Single-residue changes in a minibinder against a Hymenobacter STAS/SEC14 protein

The target is a STAS/SEC14 domain-containing protein from Hymenobacter.

Target sequence: MAELASRLYFENAAGRVGEDALGFVRLTYAAGRREMAVWQGLLQHTKHLLARQRSGLLLVDQRHMSAFSLSEQAWLIEQWLPQAIVEGGYRYGAVVQAQDAFARLAMDTVRLHAQALELTYRYFPEEASAIAWLEQQLTW

Starting minibinder sequence: MKEEIRRQLESKRRLFRELIRAMERGEDPARVARELRRRLGLTEEEVRRFRKEDLEEQIRVVEELLRRV

In silico complex, binder last:
């Protein structure tokens, strides 16, 4: 596979976030259970990088992610997503779907609730499709 | 937009209840979930492997989100 390397910005047990050479932010979830504070820290760094980069574009690699818990879904919907939009300029999210079927099911509920936000989410079965879609958002 | 989100959440709750009902009756839950399977790329085998307890948790998630809409 061709390397789609990003410049690392922050990493912890929940995953890593960096800046992709193509000009978008890349968030990659690690496998396994997440501790809430660790996960929230990863997402706050993601928000900060979005604000600094200003593209509004996020690739969310969920391929190894375990399903979001109720607490995680609530915080994401009520706190992080609104903050990422307002403070980070988040506009377009390309989600590379989780391999775990239940994680995909749980994420779909988050997506439905997020439809009220000024944000476009799209799911992709493969990373290449997600990147191609994000590149289209970069053209002006 | 709140009304559309509420309708979609209510529809998802009905779907989860239908899946549980199919499991309780010994029916194939994959038949109930055709549209969801297509949208999320779920196989029939993956749907059959869902546990009732996990679907019940998803109903609780949906119900909590409905209280917040």
């Amino acid at each position: 596979m061709a390397e789609l390397a990003s410049r690392l910005y922050f990493e912890n047990a929940a995953g890593r976030v960096g800046e992709d050479a193509l000009g978008f932010v890349r968030l990659t979830y690690a496998a396994g259970r997440r501790e809430m504070a660790v996960w929230q820290g990863l997402l706050q760094h993601t928000k900060h990088l979005l604000a600094r980069q200003r593209s509004g574009l996020l690739l969310v690699d969920q391929r190894h992610m375990s399903a979001f818990s109720l607490s995680e879904q609530a915080w994401l919907i009520e706190q992080w997503l609104p903050q990422a939009i307002v403070e980070g300029g988040y506009r377009y999210g390309a989600v590379v779907q989780a391999q775990d079927a239940f994680a995909r099911l749980a994420m779909d509920t988050v997506r439905l609730h997020a439809q009220a936000l000024e944000l476009t989410y799209r799911y992709f079965p493969e990373e290449a499709s997600a990147i191609a879609w994000l590149e289209q958002q970069l053209t002006w | 937009m709140k009304e559309e989100i509420r309708r979609q959440l209510e529809s998802k709750r009905r779907l989860f209840r239908e899946l549980i009902r199919a499991m309780e009756r010994g029916e194939d839950p994959a038949r109930v979930a055709r549209e969801l399977r297509r949208r999320l790329g779920l196989t029939e085998e993956e749907v059959r492997r869902f546990r009732k307890e996990d679907l019940e948790e998803q109903i609780r998630v949906v119900e909590e989100l409905l209280r917040r809409v």

All structures and effects on binding are computed, so they are plausible estimates and not measurements.

(1) L65M changes a leucine in the binder's fourth helix that rests against target Ile77 and His113. The change is predicted to be tolerated, with no clear gain, and the starting design remains the running best. Met65 keeps both contacts, reaches target Ala74 and hydrogen-bonds through its backbone to His113. Elsewhere, binder Lys12 gains hydrogen bonds, while binder Gly41 and Phe50 lose their respective contacts with target Arg104 and Phe102. These gains and losses may roughly cancel.

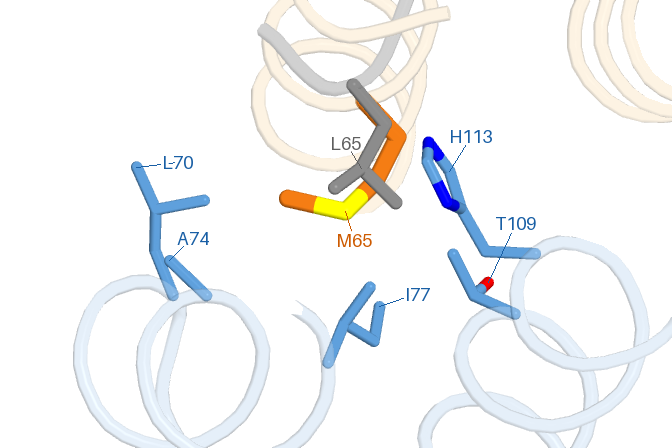
L65M with target Leu70, Ala74, Ile77, Thr109 and His113, showing the old side chain in gray, the new one in orange and target residues in blue. These views use one predicted model apiece and draw its polar contacts as dashes; a bond that most other predictions lack is treated as absent in the text.

(2) L42F puts an aromatic ring in the loop after the binder's second helix, where Leu42 touches target Ala101. The modelled interaction is about as strong as before, and the change is not kept. Phe42 contacts both Ala101 and Leu105 of the target, but binder Leu36 no longer meets Leu105. The ring may simply trade one hydrophobic contact for another.

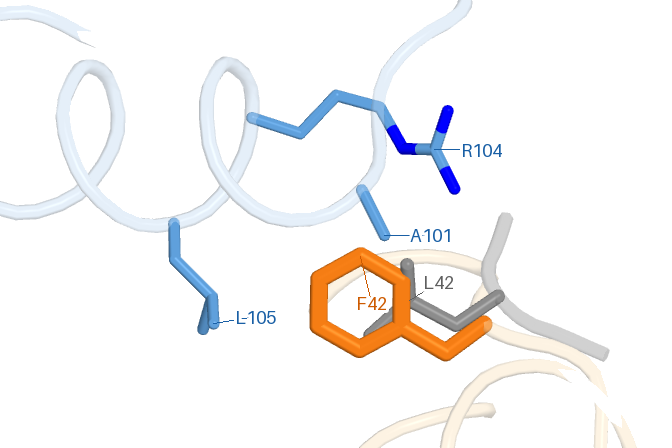
L42F with target Ala101, Arg104 and Leu105.

(3) D54Y replaces an aspartate in the binder's fourth helix that lies against target Phe102. This variant is a poorer predicted binder than the running best and is set aside. Its placement on the target is too uncertain for new contacts to be described. Although pairing two aromatic rings seems chemically reasonable, the short, charged aspartate may support the local structure in a way that tyrosine cannot.

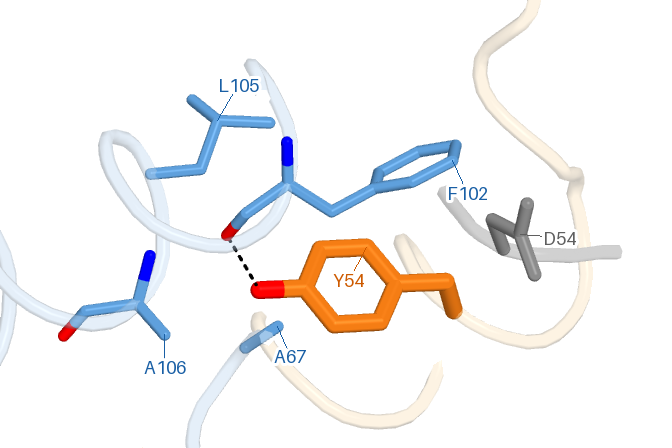
D54Y with target Ala67, Phe102, Leu105 and Ala106.

(4) L36M alters the binder's second helix at a leucine that contacts target Leu105. The modelled interaction gets much stronger, and the variant becomes the running best. Met36 itself has no consistent contact with the target. Binder Lys12 now hydrogen-bonds to target Thr109 instead of just touching it, and binder Leu65 reaches target Leu70. Meanwhile, binder Ile5 leaves target Ala116, and the backbone of binder Leu40 loses its hydrogen bond to target Arg104. These shifts do not readily explain so large a gain; the flexible methionine may act indirectly, by altering how the binder's helices settle together.

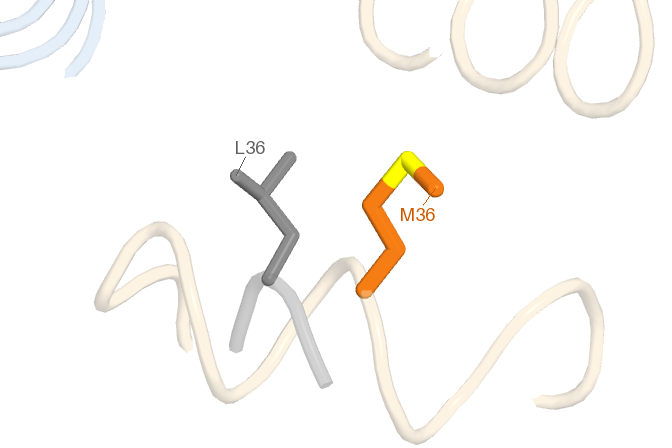
L36M, with the old binder superimposed on the new pose and no target residue near enough to be drawn.

(5) D54G, made in the L36M background, removes the fourth-helix side chain that meets target Phe102. It is predicted to impair binding severely and is dropped. No reliable bound arrangement emerges. Glycine offers neither the aspartate's charge nor its contact surface, and it tends to loosen helices, any of which could contribute.

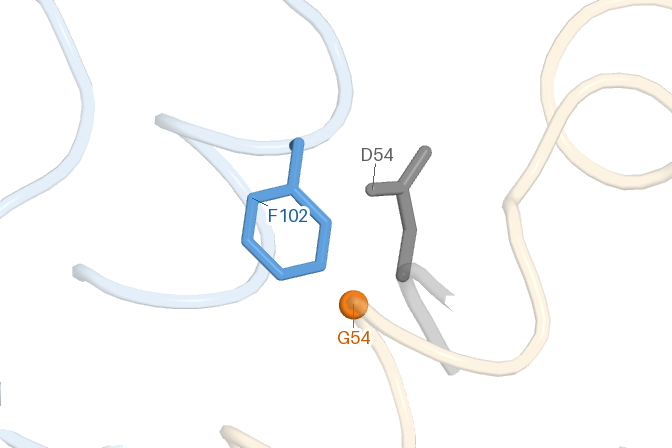
D54G with target Phe102.

(6) L42W enlarges the binder's loop residue Leu42, which in the running best touches target Leu105. Predicted binding is essentially unchanged, so leucine stays. Trp42 lies against target Ala101 and Leu105 and donates a hydrogen bond to the Ala101 backbone. Binder Lys12 and Gln58 also reach Leu105, and binder Leu40 regains its backbone hydrogen bond to target Arg104. The added contacts bring no evident benefit. Together with L42F, this suggests that the loop has room for large hydrophobic groups but that leucine already suffices.

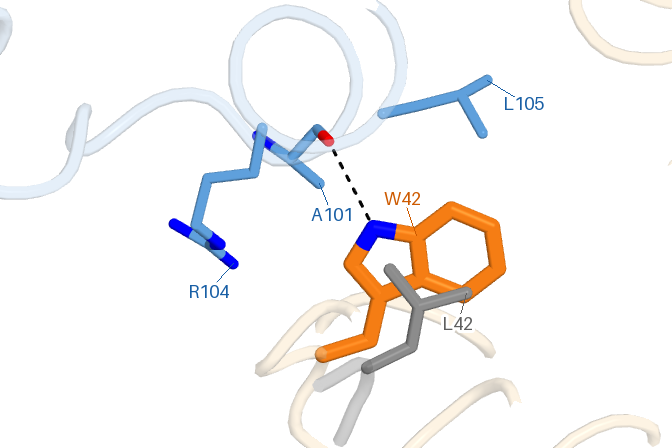
L42W with target Ala101, Arg104 and Leu105.

(7) F50I substitutes a branched aliphatic side chain for the ring of binder Phe50, a loop residue that sits against target Ala101 and Phe102. The result is a far poorer predicted binder, and the running best stands. The variant cannot be placed on the target with confidence. Isoleucine is still hydrophobic, so the reach and flat face of the ring are probably what suit this patch.

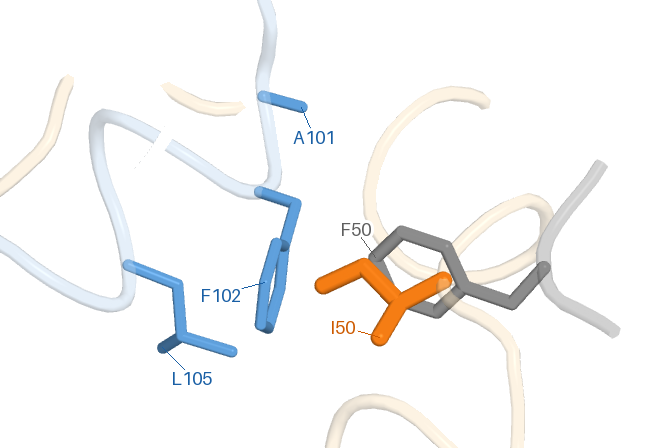
F50I with target Ala101, Phe102 and Leu105.

(8) K12H changes a lysine in the binder's first helix that forms a salt bridge with target Asp108 and a hydrogen bond with target Thr109. The change is predicted to be highly damaging and is not carried forward. His12 hydrogen-bonds to Asp108 and touches target Leu112, and binder Gly41 gains a backbone hydrogen bond to target Arg104, but the salt bridge and the bond to Thr109 are gone. Histidine is shorter and mostly neutral, so it probably cannot replace a long, positively charged side chain that serves both polar partners.

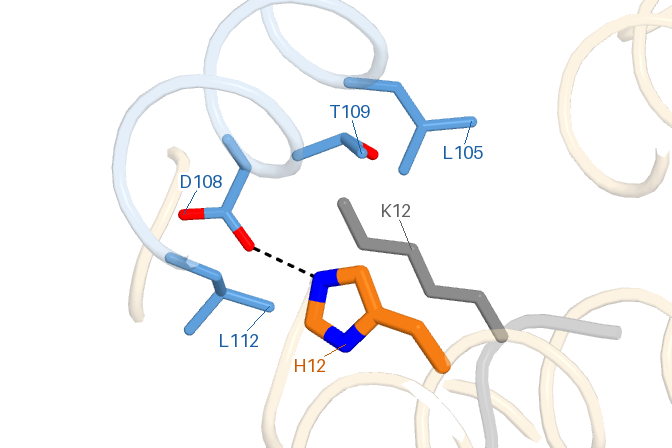
K12H with target Leu105, Asp108, Thr109 and Leu112.

(9) V61A trims a valine in the binder's fourth helix that contacts target Leu70. The modelled interaction gets weaker, and valine is retained. Ala61 only grazes Leu70. Since alanine is well suited to helices, the loss more likely comes from reduced hydrophobic contact than from a disturbed backbone.

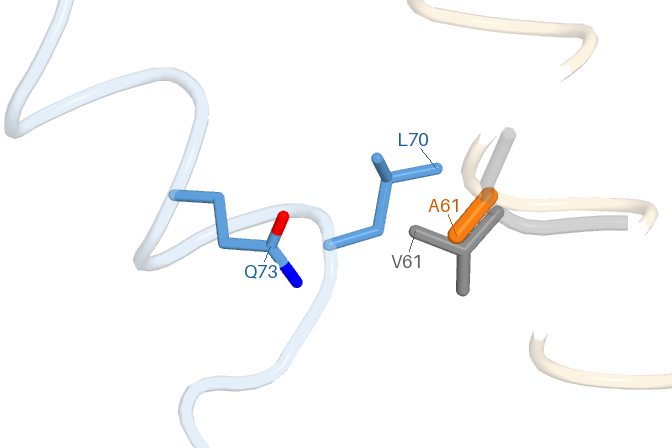
V61A with target Leu70 and Gln73.

(10) F16Y adds a hydroxyl to binder Phe16, whose ring extends from the first helix to target Leu105. This variant is a much poorer predicted binder and is discarded. Tyr16 still touches Leu105, and binder Leu40 gains a backbone hydrogen bond to target Arg104, but binder Lys12 loses its hydrogen bond to target Thr109. The hydroxyl may be costly to accommodate in nonpolar surroundings and may disturb the lysine one helical turn away.

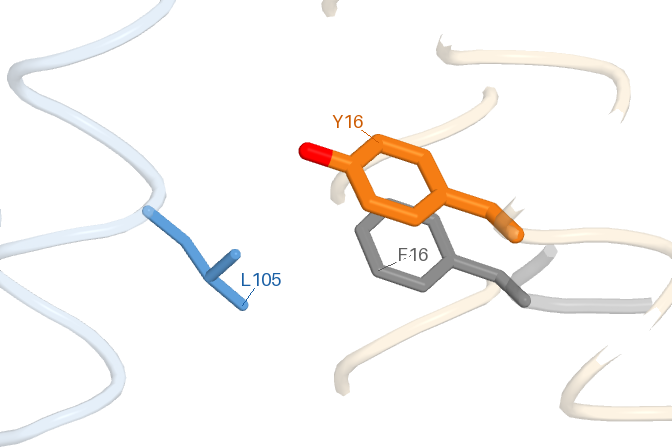
F16Y with target Leu105.

(11) F16P places proline at the same first-helix position, removing the ring that meets target Leu105. Binding is predicted to be greatly impaired, so Phe16 stays. The variant has no well-defined position on the target. Proline lacks the backbone amide hydrogen that a helix relies on, so it probably distorts the helix as well as giving up the ring's contact.

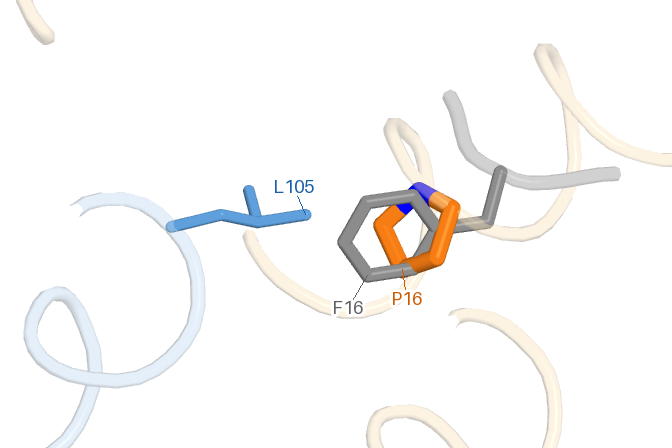
F16P with target Leu105.

(12) D54T exchanges binder Asp54, the fourth-helix neighbour of target Phe102, for a neutral residue of similar size. The modelled interaction gets far weaker, and the running best is unchanged. Thr54 still touches Phe102, and binder Gly41 gains a backbone hydrogen bond to target Arg104, so the contacts do not explain the loss. With tyrosine, glycine and threonine all disfavored, the aspartate's charge or shape appears to matter, perhaps in stabilizing this part of the binder.

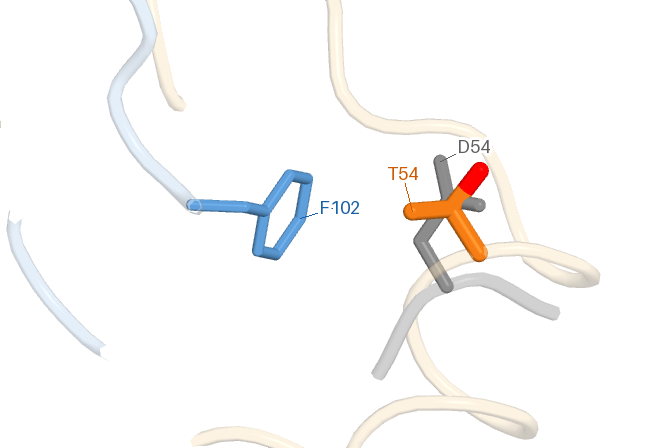
D54T with target Phe102.

(13) L65F introduces a ring in the binder's fourth helix at Leu65, which in the running best touches target Leu70. The change is predicted to be highly advantageous, and L36M+L65F becomes the running best. Phe65 keeps Leu70 and adds target Gln73, Ala74, Ile77, Thr109 and His113, while binder Gly41 gains a backbone hydrogen bond to target Arg104. The broad, rigid ring seems to fill a groove between two target helices. Flexible methionine gave no such benefit here, which points to shape, although L65M was made without L36M.

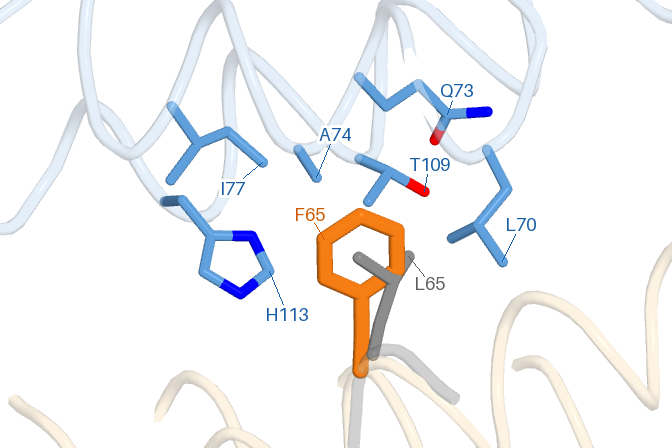
L65F with target Leu70, Gln73, Ala74, Ile77, Thr109 and His113.

(14) F16V, made on L36M+L65F, shortens the first-helix side chain that rests on target Leu105 while keeping it nonpolar. It is predicted to impair binding and is not adopted. Val16 makes no sustained contact with the target. Binder Lys12, Phe50 and Gln58 now touch Leu105, whereas binder Leu42 loses it and binder Ile5 loses target Leu112. This rearrangement apparently fails to make up for the ring. The tyrosine, proline and valine variants together suggest that the position needs both bulk and a nonpolar character.

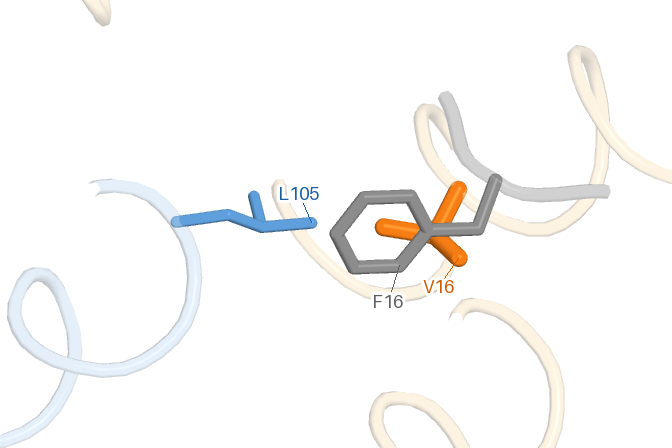
F16V with target Leu105.

(15) L40F enlarges a leucine in the binder's second helix that also contacts target Leu105. The variant is a poorer predicted binder, so Leu40 is kept. Phe40 touches target Asp108 as well as Leu105, and binder Leu42 reaches target Ala101, but the backbone hydrogen bond from binder Gly41 to target Arg104 is lost. The ring may displace the adjoining loop, and its contact with a charged aspartate probably offers little in return.

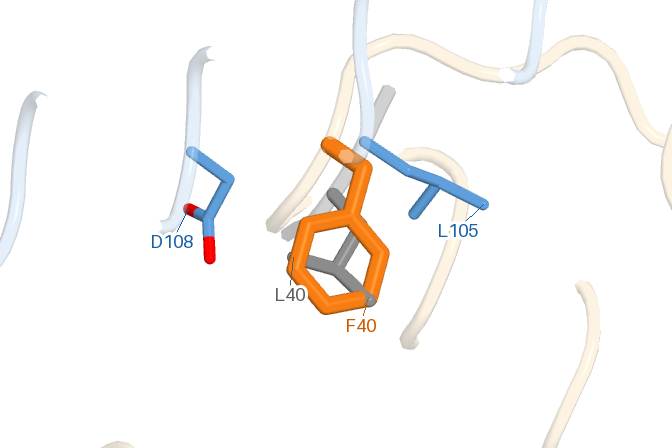
L40F with target Leu105 and Asp108.

(16) V61A again shortens the fourth-helix valine that meets target Leu70, now with binder Phe65 one turn away. The modelled interaction gets much weaker, and the running best stands. Ala61 makes only glancing contact with target Leu70 and Gln73. Binder Leu55 reaches target Phe102, but binder Ile5 loses target Leu112 and binder Gly41 loses its hydrogen bond to target Arg104. Valine's bulk appears to be needed in both backgrounds, even when Phe65 also covers Leu70.

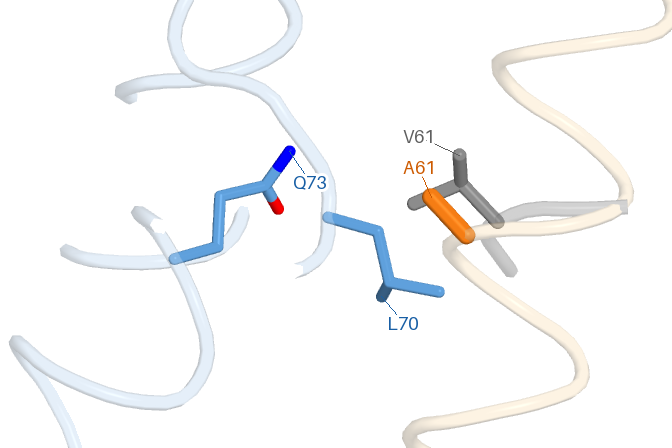
V61A with target Leu70 and Gln73.

The best design overall is L36M+L65F, a far better predicted binder than the starting design, with a confidently modelled interface.

Final sequence: MKEEIRRQLESKRRLFRELIRAMERGEDPARVAREMRRRLGLTEEEVRRFRKEDLEEQIRVVEEFLRRV

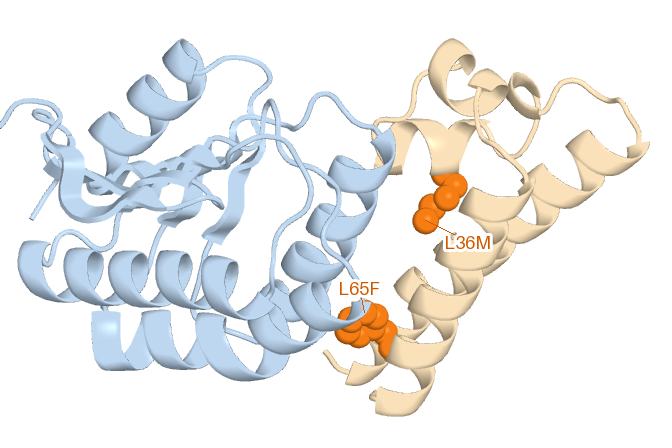
The whole final complex, with the target in pale blue, the binder in pale orange and the side chains that differ from the start as orange spheres.

Against this target, the predictions favor well-fitted nonpolar side chains on neighbouring helical surfaces. On one, phenylalanine at binder position 65 spans from target Leu70 and Ile77 to Thr109 and His113, with valine at binder position 61 also covering Leu70. On the other, binder Phe16, Leu40 and Leu42 gather around target Leu105, and binder Phe50 covers target Ala101 and Phe102. Binder position 42 accepts aromatic residues without gain. Methionine is favored over leucine at binder position 36, apparently for an indirect reason.

Among polar residues, the predictions favor lysine at binder position 12, paired with target Asp108 and Thr109, and aspartate at binder position 54, beside target Phe102. The final model also has salt bridges from binder Glu46 to target Arg104 and from binder Arg68 to target Glu78, though no variant tests them. The changes to avoid in the binder, on these predictions, are removing the rings at positions 16 and 50, adding a hydroxyl at 16, shrinking Val61, enlarging Leu40 to phenylalanine, and giving up the charged side chains at 12 and 54.